The target is a PqqD family peptide chaperone of the HPr-rel-A system, from Nitrosomonas sp. The site spans a strand, nearby loops and the end of a helix, and the binder is a 119-residue nanobody.

Target sequence: MVEGFYPTQAHYSSFVEECWKTLNYGSLIIEEWDGEFTVFQPDAGKTHYLNEMSVQILIYIENNAPAALSTADICDYLVKKFQLQTDTAFPKQINKTLRRFDELGLVKQIS

Starting nanobody: QVQLVESGGGLVQAGGSLRLSCAASGSIDSILSSGWYRQAPGKQRELVATILSSGGTYYADSVKGRFTISRDNAKNTVYLQMNSLKPEDTAVYYCRHLIRSGNIIQYYWGQGTQVTVSS

Co-folded model of the target and the binder:
């Protein structure tokens, strides 16, 4: 007989359920320069200097467009892709990046 | 420098199947992701399916269980197997690859192939 397990109580931050979509629909041009990245938005005429993790977030959101992704979905992807050992601060860090992308016009929060 | 060519479209009766192919050629160091999109007359282009270089896949809800995306890395080709086709699947289907060529990473689109499903 297998004994039952006490369910783990998780403290949810509401921001992990916030959802994001691309504003660029495959128009971004990405260039790597010695381990750094530039991301050019042709329609806006803007260039952004981003690290690899940030670029992978943009690519993942774009590849799922028009379906939106939650912060939690993006975190799960990054953990698997980069084989990360993360702590409880990681989702907050990713959400901060996504809010920054929204401010820059790279993504849009939809919920 | 990079060209994408779709094939496999055509006219098919409802309930039938088609297999689309999209071959990429030119200056390609790697393909980072591939996908199929479709656009029906008077509608916006919509995602059908994507496949990452890792093998991870995504499908639009309207095609789950009926369509399968796959790729052949040796041929730089992505496929869409479309089963149990419905009239609402009628659209121009476009492939898209995210391609690294040198230090540039950008999306490339195919020209589109017509799929028409008659009842």

Numbering runs sequentially along each chain and follows no antibody scheme. All structures and binding effects here are computed, not measured.

In the starting model, the binder's CDR3 pairs with the target strand through backbone hydrogen bonds, from Asn103 to target Glu32 and from Ile105 to target Ile30. Binder Arg96 and Arg100 form salt bridges with target Glu62 and Glu32, respectively.

## Thr50Ile

For the Thr50Ile mutant, predicted binding deteriorates sharply from the start. Thr50, in CDR2, only grazes target Asn63, yet with isoleucine the nanobody has no reliable pose. A larger, nonpolar group may fit poorly beside that amide, though so light a contact hardly explains the size of the loss.

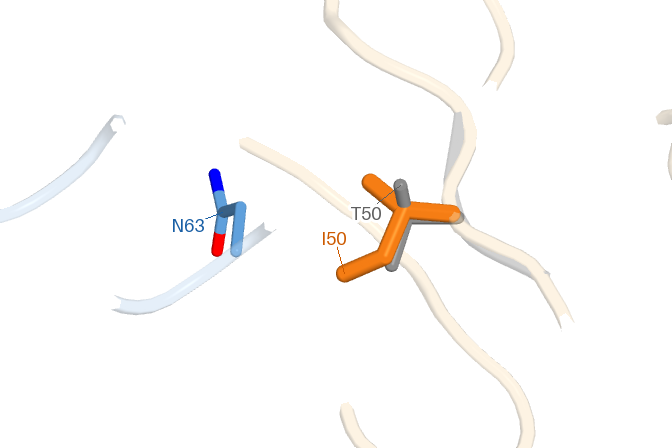
Thr50Ile laid onto the earlier pose near target Asn63, with the old side chain gray, the new one orange and the target blue. Dashes in these pictures mark polar contacts in a single prediction; a bond that most other predictions lack is treated as absent in the text.

## Leu98Met+Ile105Phe

The mutant assessed here is Leu98Met+Ile105Phe, and its predicted binding is far weaker than that of the starting design. In CDR3, Leu98 originally rests against target Ile59 and Ile105 against target Ile30; the mutant cannot be placed with confidence. Both replacements are hydrophobic, which suggests a problem of shape, but neither can be blamed alone.

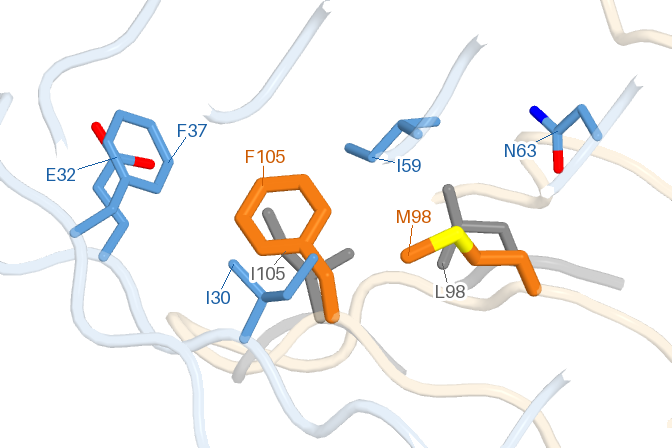
Leu98Met+Ile105Phe with target Ile30, Phe37 and Ile59.

## Ile105Leu+Tyr107Trp

If Ile105Leu+Tyr107Trp is made, binding is likely to be much poorer. Before the change, CDR3 Ile105 pairs with the target strand, while Tyr107 lies against target Gly26 and Glu62 and hydrogen-bonds to Asn63. No dependable pose remains, and this mutant alone cannot say which mutation is responsible.

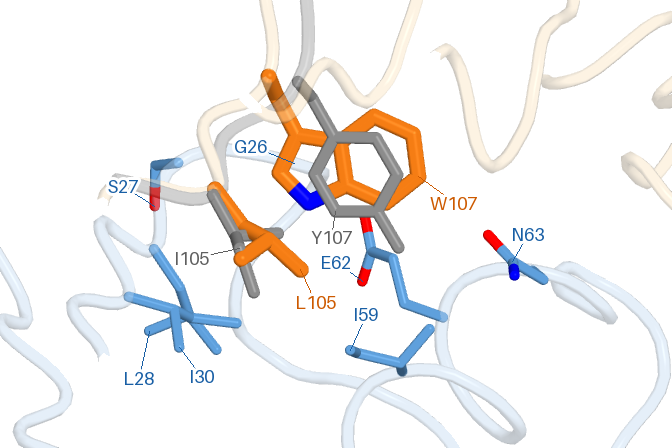
Ile105Leu+Tyr107Trp with target Gly26, Ile30, Ile59, Glu62 and Asn63.

## Ile105Val

With Ile105Val, computed binding falls far below that of the starting design. Valine keeps isoleucine's branching but is one carbon smaller, and the pose becomes uncertain. The full side chain may be needed against target Ile30 to support the backbone pairing.

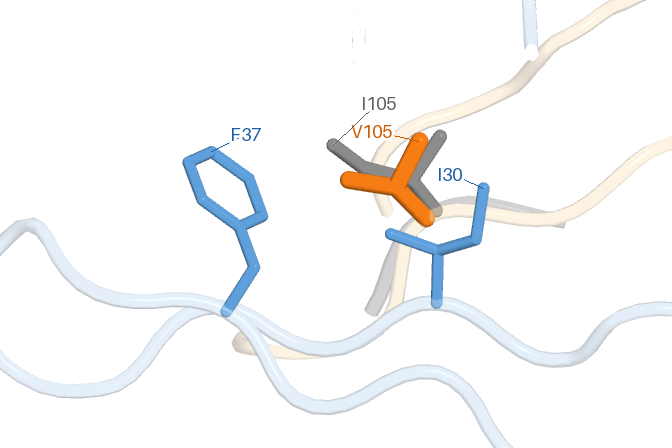
Ile105Val beside target Ile30 and Phe37.

## Ile105Leu

When Ile105Leu is introduced alone, predicted binding is greatly weakened. Leucine matches isoleucine in size but branches farther from the backbone, and again no clear pose emerges. The fit against target Ile30 seems to depend on both size and shape. This mutation could by itself account for the loss with Ile105Leu+Tyr107Trp. The starting nanobody remains the best design so far.

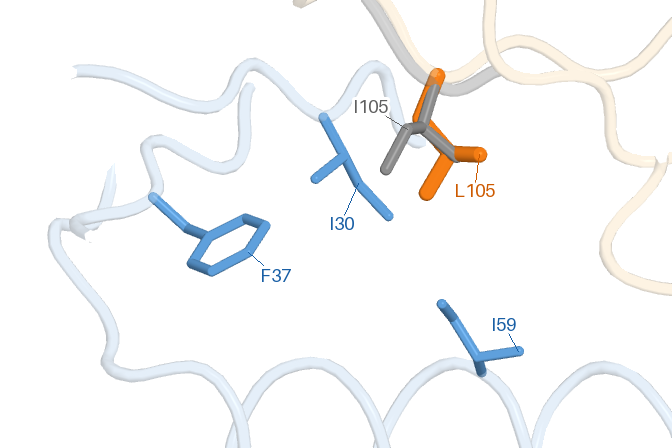
Ile105Leu laid onto the earlier pose, with target Ile30, Phe37 and Ile59.

## Tyr58Glu

For the Tyr58Glu mutant, binding to the target is predicted to improve. Tyr58, in CDR2, hydrogen-bonds to target Tyr60 and leans on it and Asn64, whereas glutamate makes no stable contact. The contacts do not explain the gain; perhaps removing the ring lets the rest of the interface settle. Glu58 is carried forward.

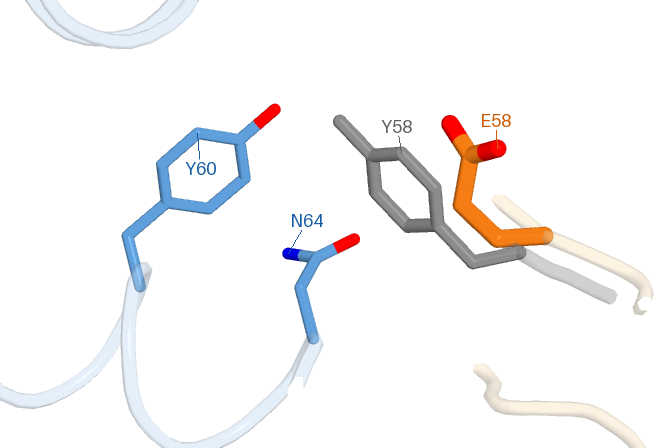
Tyr58Glu near target Tyr60 and Asn64.

## Arg96His

The next mutant is Arg96His, and its modelled binding is weaker than that of the best design so far. Arg96, in CDR3, holds target Glu62 by a salt bridge and a hydrogen bond to its backbone. Histidine, shorter and mostly neutral, keeps neither, and CDR3 also loses packing against target Ile59 and Ile30. New framework contacts with target Tyr25, Ala65 and Pro66 apparently do not compensate.

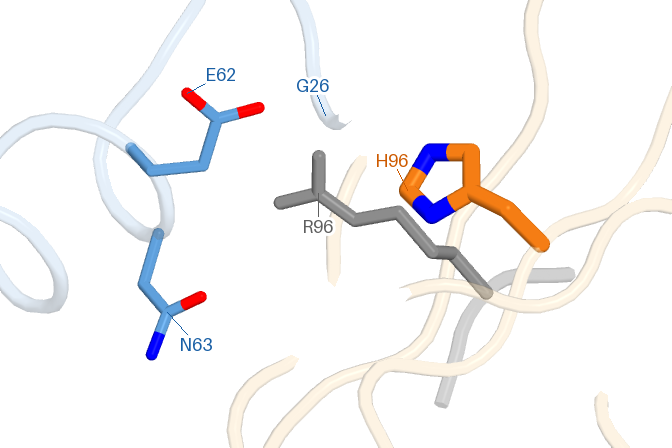
Arg96His with target Gly26, Glu62 and Asn63.

## Leu52Ile+Tyr107Trp

If Leu52Ile+Tyr107Trp is made, binding is expected to be better. Trp107 keeps tyrosine's contacts with target Gly26, Glu62 and Asn63, and its larger ring also reaches the hydrophobic Ile30 and Ile59. Binder Asn103 gains packing against target Trp33. In CDR2, Ile52 gives up leucine's faint touch on target Asn63. The contacts point to tryptophan as the source of the gain, but no mutant isolates it. Both mutations are kept.

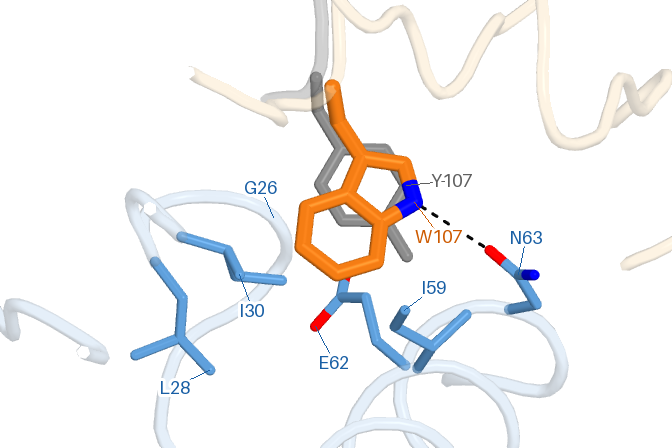
Tyr107Trp among target Gly26, Ile30, Ile59, Glu62 and Asn63.

## Leu98Ala

With Leu98Ala, predicted binding deteriorates steeply versus the best design so far. Alanine loses leucine's packing against target Ile59 and merely brushes Asn63. Elsewhere, the binder gains contacts with target Ala65 and Tyr25 but loses others with Asn64 and Trp33. A methyl group is probably too small to cover this hydrophobic part of the helix.

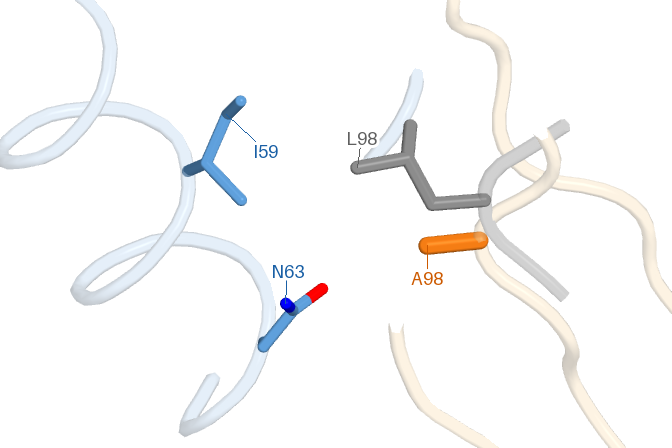
Leu98Ala beside target Ile59 and Asn63.

## Ile105Pro+Trp107Pro

When Ile105Pro+Trp107Pro is introduced, modelled binding is severely weakened, and no trustworthy pose is found. Proline lacks the backbone NH used in strand pairing, so Pro105 may disrupt the pairing with target Ile30. Pro107 cannot supply tryptophan's broad surface or its side-chain hydrogen bond donor. Their separate effects are unknown.

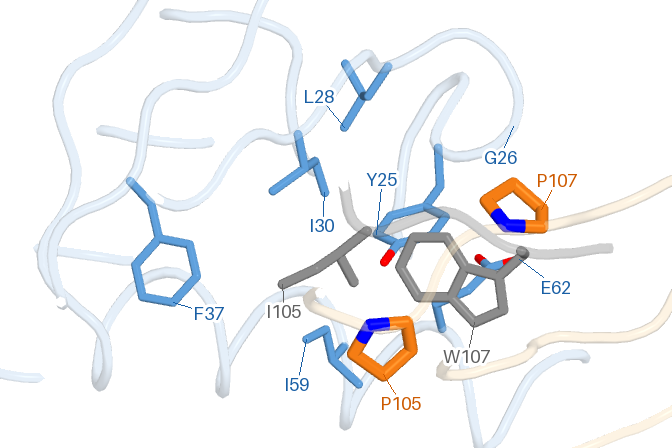
Ile105Pro+Trp107Pro with target Gly26, Ile30, Ile59 and Glu62.

## Arg96Phe

For the Arg96Phe mutant, computed binding deteriorates. The uncharged ring keeps none of arginine's contacts with target Glu62, so bulk seems a poor substitute for charge and hydrogen bonding. The pose shifts: binder Leu47 meets target Ala65 and Pro66, while binder Tyr37 and Trp107 lose their hydrogen bonds to target Asn63.

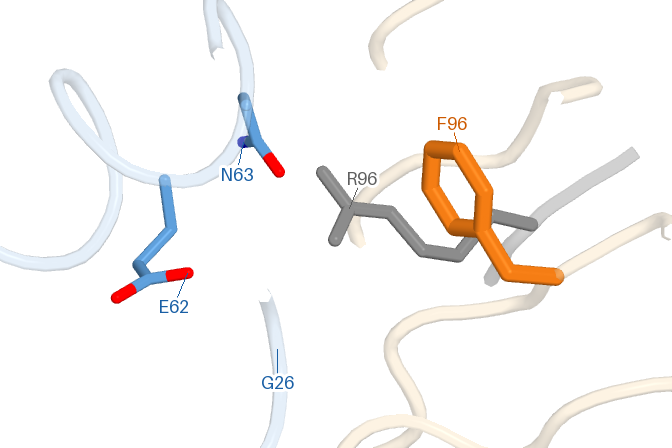
Arg96Phe with target Gly26, Glu62 and Asn63.

## Asn103Tyr+Trp107His

Here the mutant is Asn103Tyr+Trp107His, and its predicted binding is far weaker than that of the best design so far. Before the change, binder Asn103 pairs with the backbone of target Glu32 and touches Trp33; afterwards, the placement is unreliable. Histidine may be too small and polar to span target Ile30 and Ile59, or tyrosine may crowd the strand.

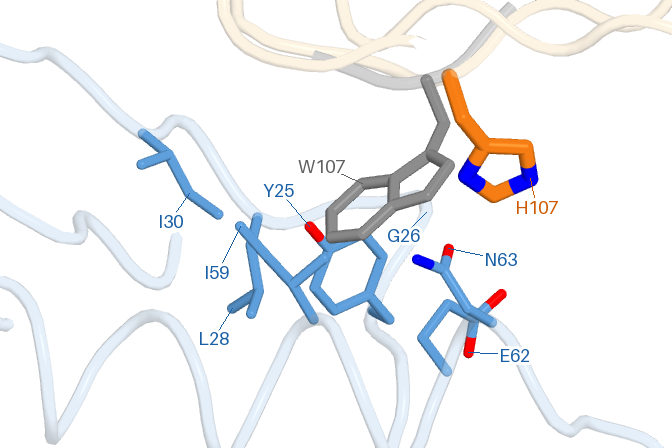
Trp107His among target Gly26, Ile30, Ile59, Glu62 and Asn63.

## Arg96Thr

If Arg96Thr is made, binding is expected to be poorer. Threonine is polar but short and neutral, and it makes no lasting contact in place of the salt bridge to target Glu62. Binder Leu47 also loses its packing against target Asn64, as does Asn103 against target Trp33. Polarity alone appears insufficient.

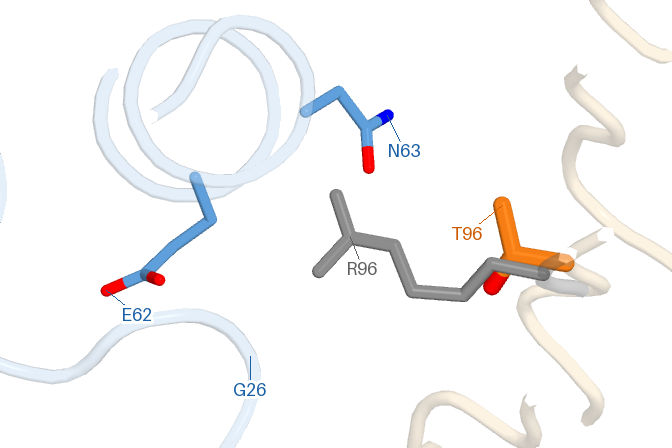
Arg96Thr with target Gly26, Glu62 and Asn63.

## Glu58Tyr

With Glu58Tyr, modelled binding drops far below that of the best design so far. Glu58 lightly touches target Tyr60 and Asn64, and the restored tyrosine only skims Tyr60, without its original hydrogen bond. Meanwhile, binder Trp107 loses its hold on target Ile30, Ile59 and Asn63. The ring at 58 may therefore disturb how CDR3 sits, and Glu58 stays.

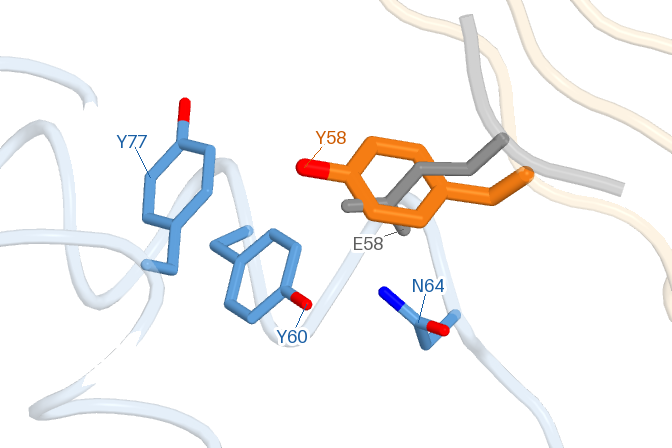
Glu58Tyr near target Tyr60, Asn64 and Tyr77.

## Ile104Phe

When Ile104Phe is introduced, predicted binding is left essentially unchanged. At this CDR3 position, phenylalanine keeps isoleucine's packing against target Glu31 and adds target Ile29, which binder Gln106 now touches too. The extra contact brings no evident benefit, so Ile104 is retained.

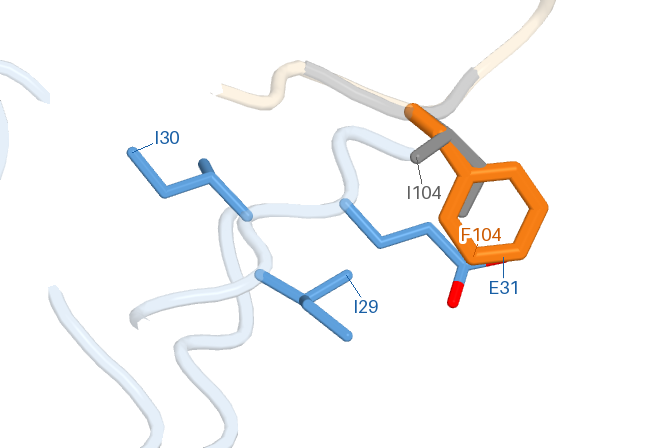
Ile104Phe along target Ile29, Ile30 and Glu31.

## Gly56Ser

For the Gly56Ser mutant, predicted binding improves. Neither residue at this CDR2 position makes a persistent target contact, but nearby Glu58 now rests against target Tyr60. Serine allows less backbone freedom than glycine and may help indirectly by steadying the loop. This becomes the best design so far.

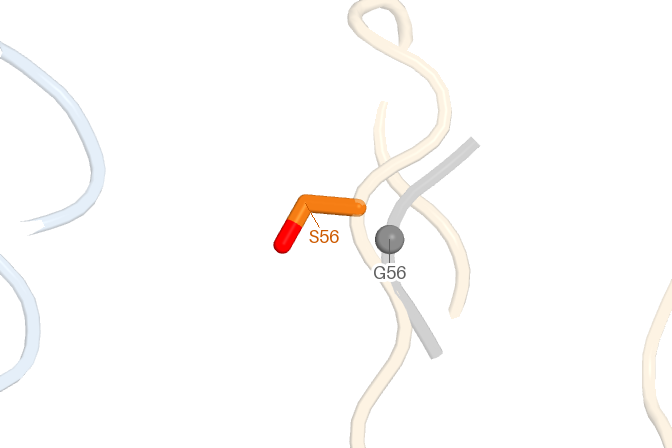
Gly56Ser, with no target residue close enough to be drawn.

## Arg96Val

The mutant assessed here is Arg96Val, and its computed binding is weaker than that of the best design so far. Short, nonpolar valine loses the hold on target Glu62. Binder Glu58 also parts from target Tyr60, and binder Tyr37 loses packing against target Asn63, although Trp107 gains target Leu28. Losing the Glu62 contacts is the likely common cause across all replacements of Arg96.

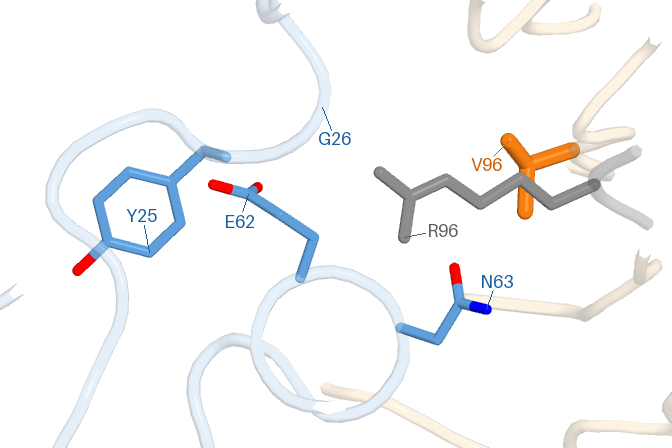
Arg96Val with target Tyr25, Gly26, Glu62 and Asn63.

## The design and its site

The best design overall carries Leu52Ile+Gly56Ser+Tyr58Glu+Tyr107Trp. It is predicted to bind far better than the start, with a confidently modelled interface.

Final sequence: QVQLVESGGGLVQAGGSLRLSCAASGSIDSILSSGWYRQAPGKQRELVATIISSGSTEYADSVKGRFTISRDNAKNTVYLQMNSLKPEDTAVYYCRHLIRSGNIIQWYWGQGTQVTVSS

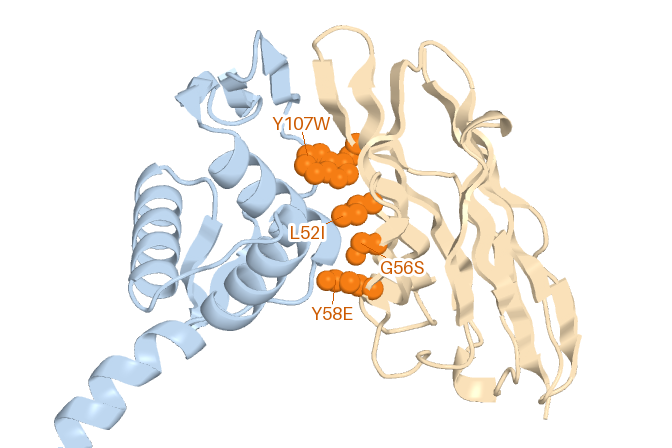
The final complex, with the target pale blue, the binder pale orange and the side chains that differ from the start as orange spheres.

The predictions favor a CDR3 that pairs with the target backbone at Ile30 and Glu32 and covers the hydrophobic side chains of target Ile30 and Ile59. On the binder, that means isoleucine at 105, leucine at 98 and a large aromatic hydrogen bond donor at 107, where tryptophan does best in company with Ile52. Position 104 accepts either isoleucine or phenylalanine.

Around this core, the models favor long, positive side chains facing the target's glutamates: Arg96 outperforms every replacement tried opposite Glu62, while Arg100, opposite Glu32, is untested. Binder Ser33, Tyr37 and Trp107 supply hydrogen bonds to target Asn63. In CDR2, the preference is for serine at 56 and glutamate at 58, which hydrogen-bonds to target Tyr60 in the final model.

The predictions argue against reshaping Ile105 even conservatively, shrinking Leu98 to alanine, removing the charge at 96, placing isoleucine at 50, restoring tyrosine at 58, or putting prolines at both 105 and 107.